Editing a minibinder against an ArnR1-like winged helix-turn-helix protein

The target is the ArnR1-like winged helix-turn-helix domain-containing protein from Candidatus Bathyarchaeota archaeon.

Target sequence: MRRRGLDIMCEILRQAMSGLKPTQIVYRCNLNFKRFQAYVEYLVDRGLLEVVELPGGSKMYRTTEKGVRLLKLLEKE

Starting binder: QKNKEEEKIARIKIAIIKVLKAIYNNKDYDDDEILAIIMNILEIMIDPELSKEDYKELIRLLRKLAKMVKGNPEAYESLKEIIEAARRMINQ

Predicted starting complex, target first:
């Protein structure tokens, strides 16, 4: 219910590895659209997530190699 | 160049000290300030040019910050996780 911002960012990065549309991120990560926009813009600005523009002007978001490496730092192995 | 990494570390230390000073003076801090510190540390840990001495100093400051934010469990738990990640980088 009360989720850490770090947890939300990591979940977005995990889910978007193969690329996801905005609506897919919203429902897979259990976000409202306003929070989705804030987190995704933050992650893109830091180079952890990238925008893939599709024909017709729609967008997909995909986790970058930098984003994958960040996730690995937090794994407890 | 090592100087770029040293500047990033210095900025992170300044950000940590700023939050510590705010808490000490009974001023508000934003959870986003703590999250930004965490994300900046993760980003420098991705590019492992940091010395063990740099990690040790960051951990010392992060432990101090974690003690000061124990009343904020989300911030506290996030800082503990970053401290553990940084310790793993030292121990390889």
């Amino acid at each position: 219910m009360r989720r850490r911002g770090l947890d939300i960012m990591c979940e977005i990065l995990r889910q978007a590895m193969s690329g996801l549309k905005p609506t897919q991120i919203v429902y897979r990560c259990n976000l409202n659209f306003k929070r989705f926009q804030a987190y995704v813009e933050y992650l893109v600005d830091r180079g952890l997530l990238e925008v893939v523009e599709l024909p017709g002007g729609s967008k997909m978001y995909r986790t970058t190699e930098k984003g994958v490496r960040l996730l690995k730092l937090l794994e407890k192995e | 160049q090592k100087n770029k990494e040293e500047e990033k570390i210095a900025r992170i230390k300044i950000a940590i000290i700023k939050v510590l000073k705010a808490i000490y003076n009974n001023k508000d801090y934003d959870d986003d300030e703590i999250l930004a510190i965490i994300m900046n540390i993760l980003e420098i840990m991705i590019d492992p040019e940091l010395s063990k001495e740099d990690y040790k100093e960051l951990i010392r400051l992060l432990r101090k910050l974690a003690k000061m934010v124990k009343g904020n469990p989300e911030a506290y738990e996030s800082l503990k996780e970053i401290i553990e990640a940084a310790r793993r980088m030292i121990n390889q």

All structures and binding effects here are computed predictions, so experiments might show something different.

1. The binder's M89, in helix 4, only grazes target L73. Can M89→L be regarded as beneficial? No, it is predicted to be detrimental. L89 finds no lasting partner, and the binder repositions: its I17 and K21 meet the target, while its I38, L42 and E74 lose contacts. Branched leucine may alter how the binder's own helices fit together.

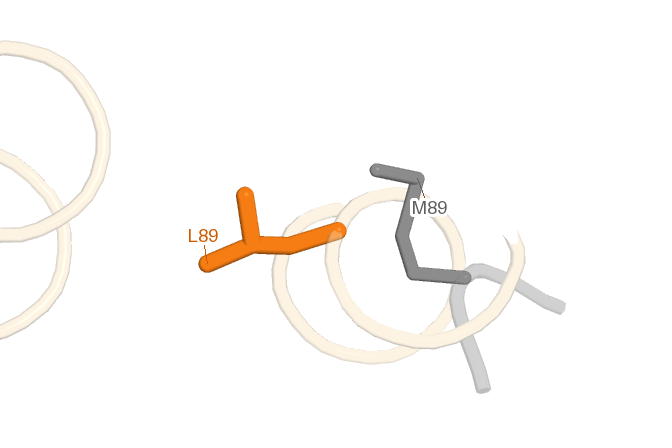
M89→L, with the old binder overlaid on the new pose and no target residue in range (close-ups show old side chains gray, new ones orange and target residues blue). The close-ups each come from a single predicted structure, whose polar contacts are dashed; the text follows the consensus of the predictions, so the two can differ.

2. Binder E81, in helix 4, forms a salt bridge with target R4 and touches L74, but lies near the target's negative D7. How does E81→Q fare against the running best? About equally, by prediction. Glutamine hydrogen-bonds to R4 and keeps L74, while binder D31 pairs with target R2. Relief from repulsion may offset the lost bridge.

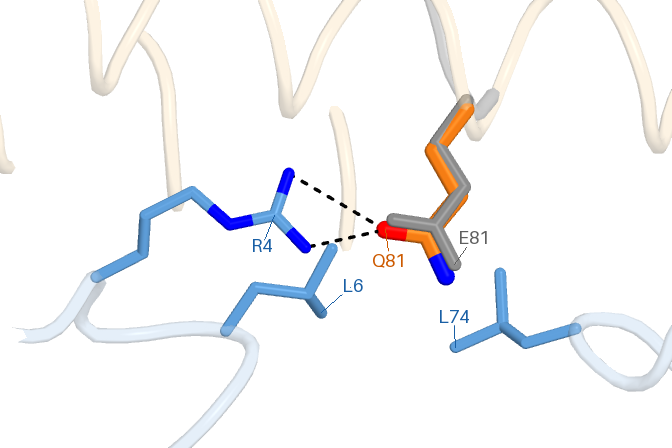
E81→Q with target R4, L6 and L74.

3. Binder N3, in helix 1, has no lasting contact with the target. Does N3→G improve recognition? No, predicted recognition is unaffected. Glycine makes no contact either, and a salt bridge appearing between binder D31 and target R2 brings no evident benefit.

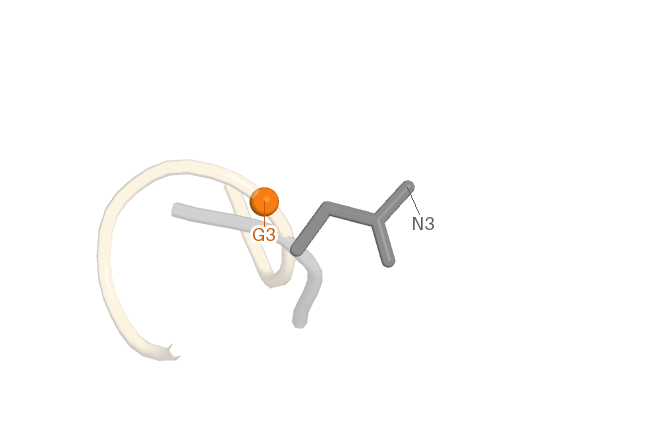
N3→G, with no target residue in range.

4. Binder I82, in helix 4, brushes target L74. Will I82→F let the binder engage more strongly? No, much less strongly, the prediction says. F82 has no stable target partner, and the binder settles differently: its I17 and Y24 make contact, while its I38, L42 and M45 lose hold of target L6 or L73. The ring probably crowds the helices.

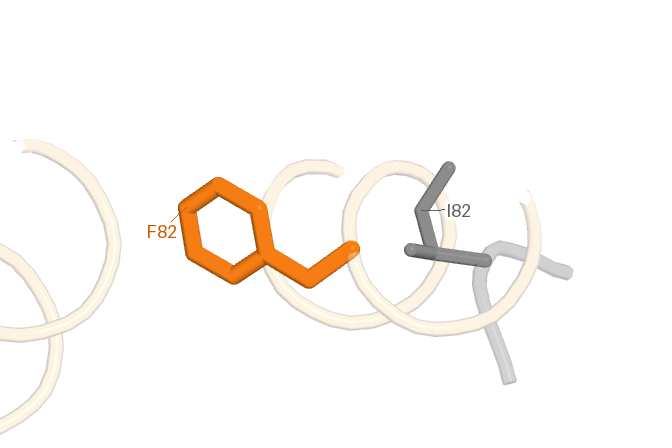
I82→F, with the old binder overlaid on the new pose and no target residue in range.

5. Binder S78, in helix 4, hydrogen-bonds to target R4. Would the S78→E variant outcompete the running best? No, it is predicted to lose. Glutamate makes no lasting contact with R4, and the binder moves, trading contacts as it does with M89→L. The site may lack room for a longer side chain.

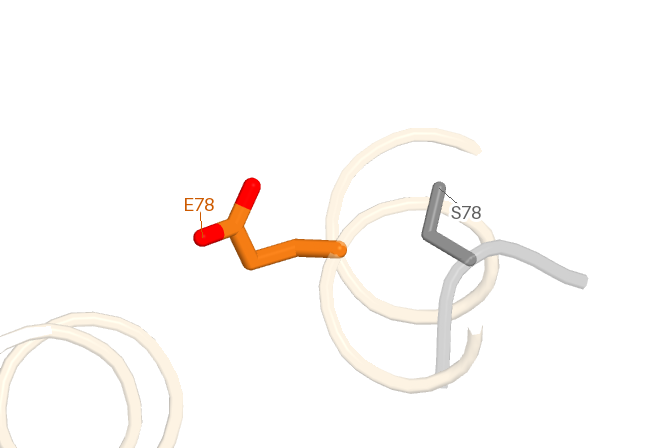
S78→E, with the old binder overlaid on the new pose and no target residue in range.

6. Return to binder E81, which pairs with target R4 and lies against L74. How would you rate E81→H? Harmful, by prediction. Histidine merely skims L74; binder M39 gains target R46, but binder L42 loses target L73. Since glutamine bonds to R4 and is tolerated, some polar link to that arginine seems to matter.

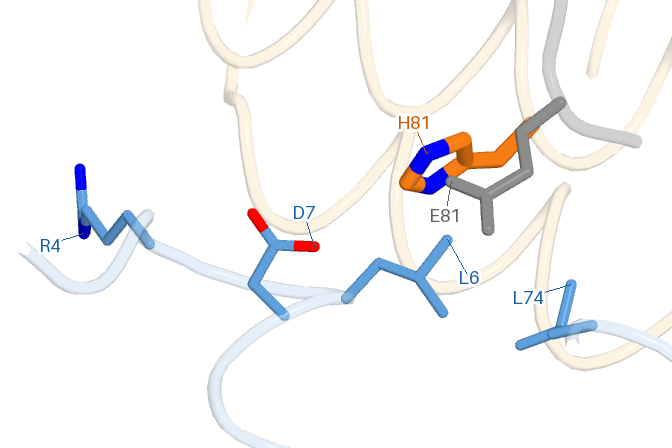
E81→H with target R4, L6, D7 and L74.

7. Binder L42, in helix 2, nestles among target L70, L73 and L74. Can L42→F be regarded as beneficial? No, it is predicted to be severely detrimental. The binder cannot be placed reliably, so its new contacts are unknown. Phenylalanine is plausibly too large for this leucine cluster.

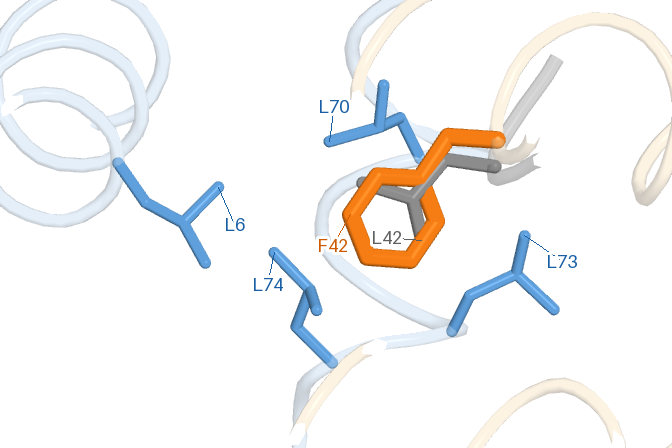
L42→F with target L6, L70, L73 and L74.

8. Binder M39, in helix 2, rests against target M9 and Y42. How does M39→W fare? Far worse, in the prediction. Tryptophan keeps both partners and adds target L6, R46, L48 and L70, but binder L35 loses target G5 and L6, and binder E43 stops packing against R46. The bulky ring apparently makes its contacts at its neighbours' expense.

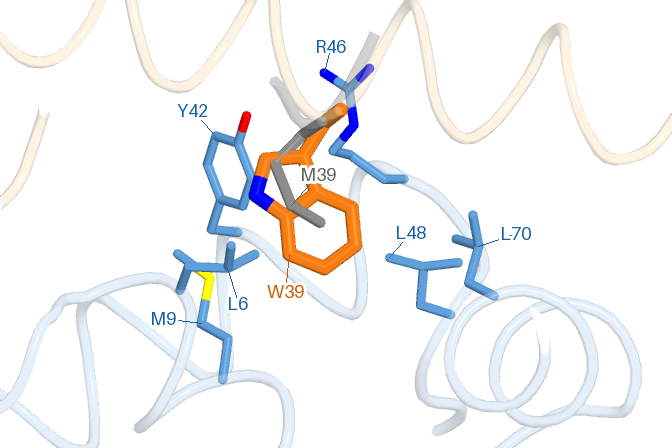
M39→W with target L6, M9, Y42, R46, L48 and L70.

9. Binder E74, in helix 4, leans against target R4. Does E74→N improve recognition? Yes, predicted recognition improves, and this design becomes the running best. Asparagine keeps R4 and hydrogen-bonds to the backbone of target R2. Its short amide, able to donate and accept hydrogen bonds, seems well suited to the target's N-terminal loop.

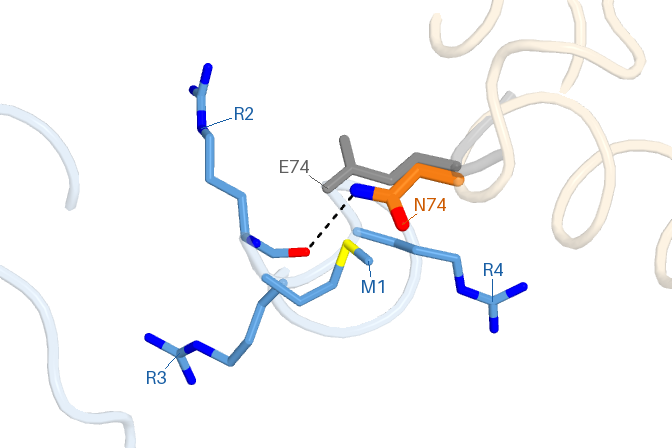
E74→N with target M1, R2, R3 and R4.

10. Binder M45, in helix 2, covers target L73. With N74 carried forward, will M45→R let the binder engage more strongly? No, much less strongly, by prediction. No dependable arrangement of the complex emerges. A charge against this hydrophobic surface is probably costly, since it must give up water without finding a partner.

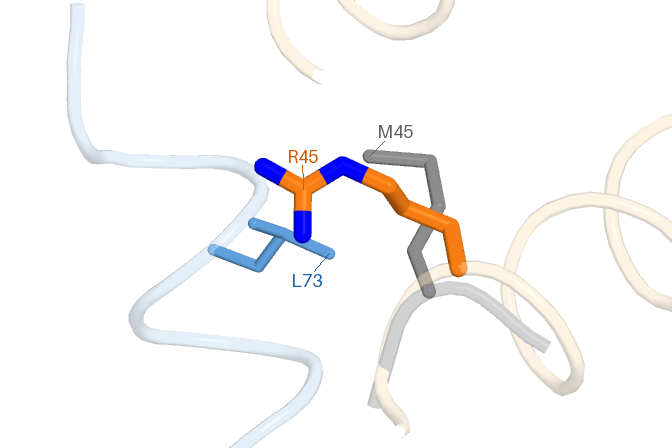
M45→R with target L73.

11. Binder L42 still sits among target L70, L73 and L74. Would the L42→I variant outcompete the running best? Plausibly not; they are predicted to be evenly matched. Isoleucine keeps L70 and L73 but loses L74. Binder I46 trades target L70 for L73, binder A85 also reaches L73, and binder E81 pairs with target K76. Small adjustments seem to accommodate a side chain of the same volume.

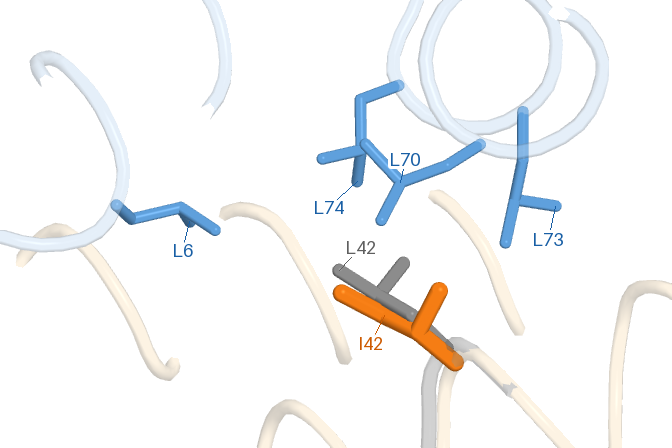
L42→I with target L6, L70, L73 and L74.

12. Binder R88, in helix 4, hydrogen-bonds to the backbone of target L73. How would you rate R88→L? Harmful, the prediction suggests. Leucine lies against target K76 instead, and although binder E81 is no longer near target D7, that does not compensate. The missing hydrogen bond or the missing charge could be responsible.

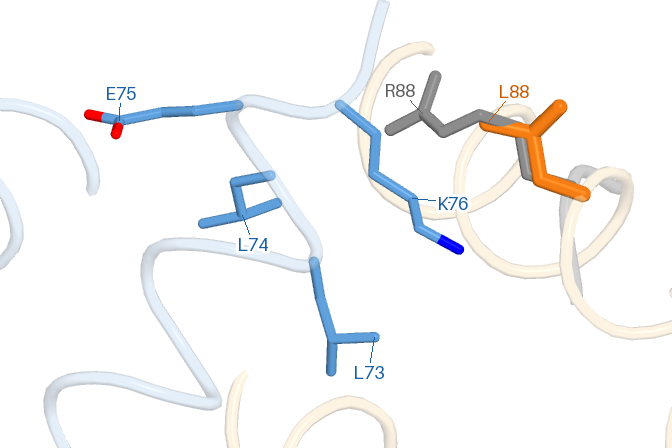
R88→L with target L73, L74, E75 and K76.

13. In the running best, binder S78 lightly touches target R4 and L6. Can S78→F be regarded as beneficial? No, it is predicted to be strongly detrimental. The ring presses against L6, and target L73 loses binder L42 while gaining I46 and A85. As glutamate also does poorly here, the position probably needs a small side chain.

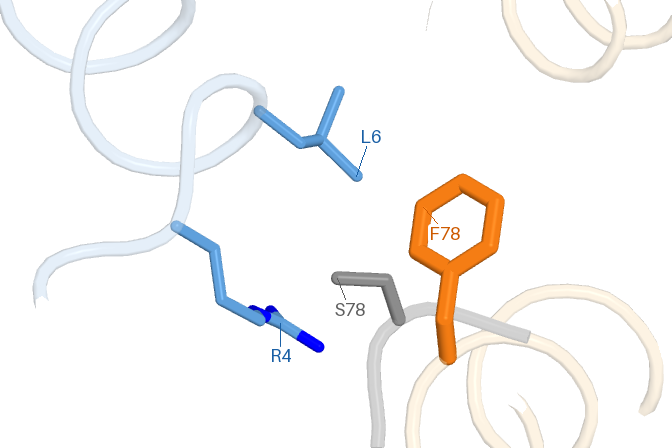
S78→F with target R4 and L6.

14. Consider again binder R88 and its bond to the backbone of target L73. How does R88→M fare? Worse, by prediction. Methionine only grazes the target's E77, and binder E81 again sits clear of target D7. A long, flexible side chain without charge or polarity appears insufficient.

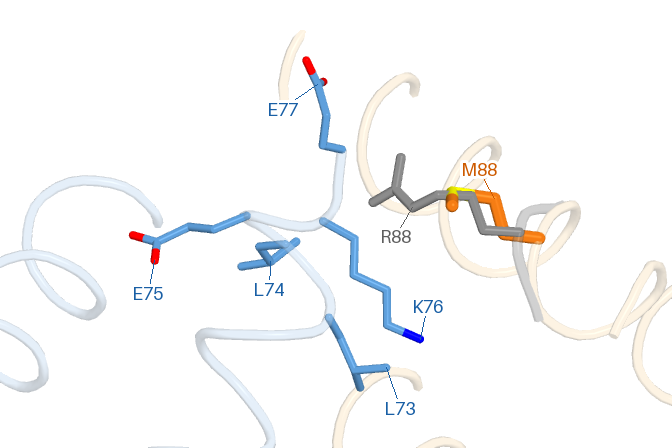
R88→M with target L73, L74, E75, K76 and E77.

15. Binder M45 lies over target L73. Does M45→L improve recognition? No, predicted recognition worsens. Leucine keeps L73, but binder I38 loses target L6 and binder L42 loses L73. Taken with arginine, this suggests that the site prefers a side chain that is both nonpolar and unbranched.

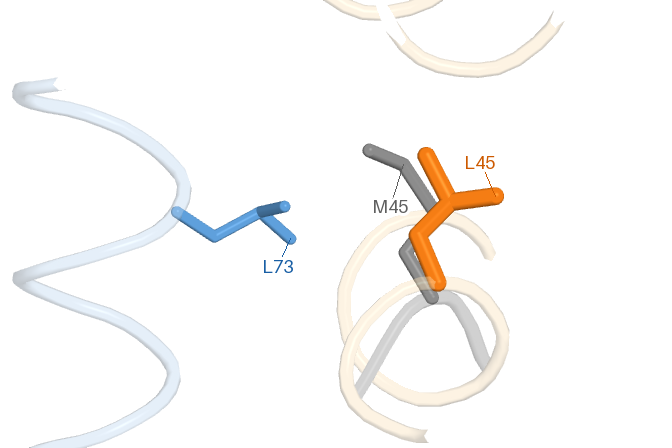
M45→L with target L73.

16. Binder R88 reaches the target's backbone at L73. Will R88→K let the binder engage more strongly? No, about as strongly, the prediction says. Lysine lacks that hydrogen bond and only brushes target E75, K76 and E77. Since leucine and methionine do worse, positive charge near the target's acidic C-terminus is probably what counts.

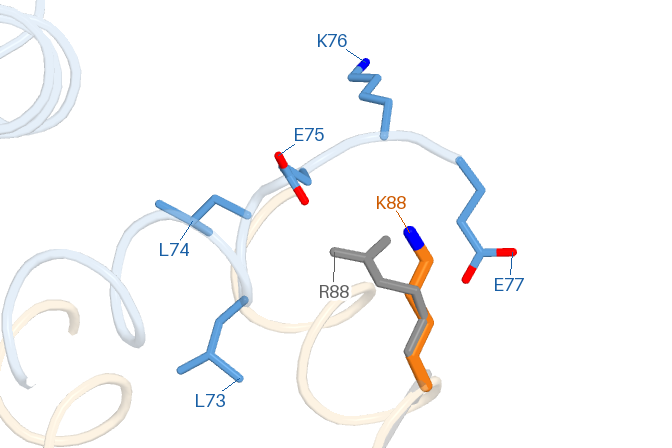
R88→K with target L73, L74, E75, K76 and E77.

17. Binder L42 contacts target L70, L73 and L74. Would L42→F, now alongside N74, outcompete the running best? No, it is predicted to lose by a wide margin. This time the ring is placed, touching those leucines and target L6. The contacts do not explain the loss, though isoleucine's tolerance points to excess bulk.

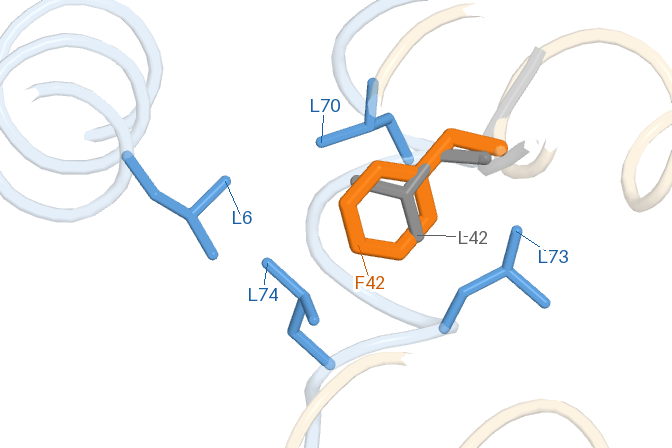
L42→F in the N74 binder, with target L6, L70, L73 and L74.

18. Binder A36, in helix 2, just reaches target Y42. How would you rate A36→D? Beneficial, by prediction, and this design becomes the running best. Aspartate hydrogen-bonds to Y42 and forms a salt bridge with target R46, which binder M39 now also touches. A short acidic side chain seems to satisfy polar groups that alanine cannot.

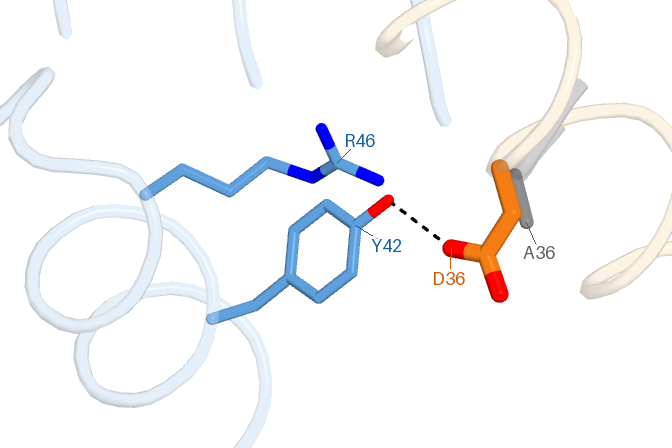
A36→D with target Y42 and R46.

19. Binder V19, in helix 1, makes no sustained target contact. Can V19→I be regarded as beneficial? No, it is predicted to be inconsequential, and the running best stands. Isoleucine also stays clear of the target, and the binder presumably absorbs the extra carbon easily.

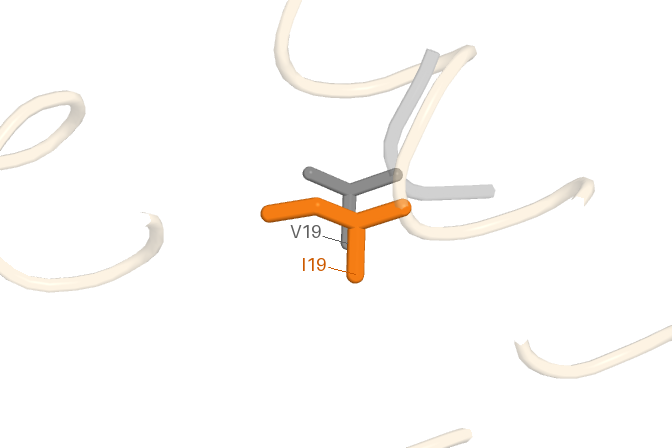
V19→I, with no target residue in range.

The best design overall carries E74→N and A36→D. It is predicted to bind better than the starting binder, with a confidently modelled interface.

Final binder: QKNKEEEKIARIKIAIIKVLKAIYNNKDYDDDEILDIIMNILEIMIDPELSKEDYKELIRLLRKLAKMVKGNPNAYESLKEIIEAARRMINQ

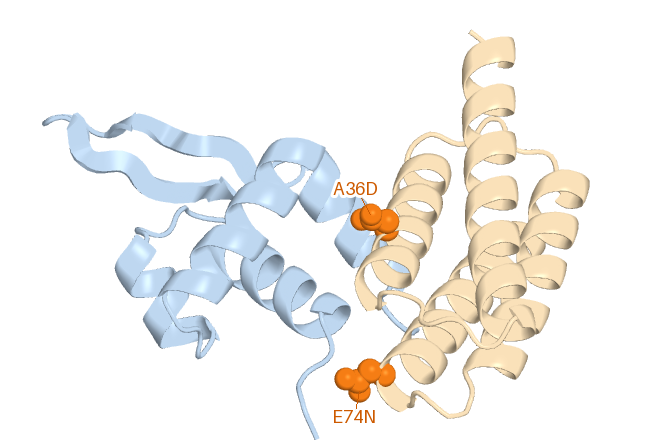
The final complex, with the target pale blue, the binder pale orange and the changed side chains as orange spheres.

So what does this target want? The predictions favor a hydrophobic face on binder helix 2, where L35, I38, M39, L42, M45 and I46 cover target L6, M9, Y42, L70 and L73. They favor methionine at 39 and 45, and leucine or isoleucine at 42. Beside this face, binder D36, N40 and E43 meet target R46, with D36 also bonding to Y42 and E43 to K66.

On binder helix 4, the predictions favor polar partners for the target's N-terminal loop: asparagine at 74, a small serine at 78, and glutamate or glutamine at 81. Position 88 does best with a positive charge near the target's C-terminus. They disfavor aromatic bulk at binder positions 39, 42, 78 and 82, arginine or leucine at 45, glutamate at 78, histidine at 81, nonpolar side chains at 88 and leucine at 89. Above all, they favor new contacts that leave the existing hydrophobic fit undisturbed.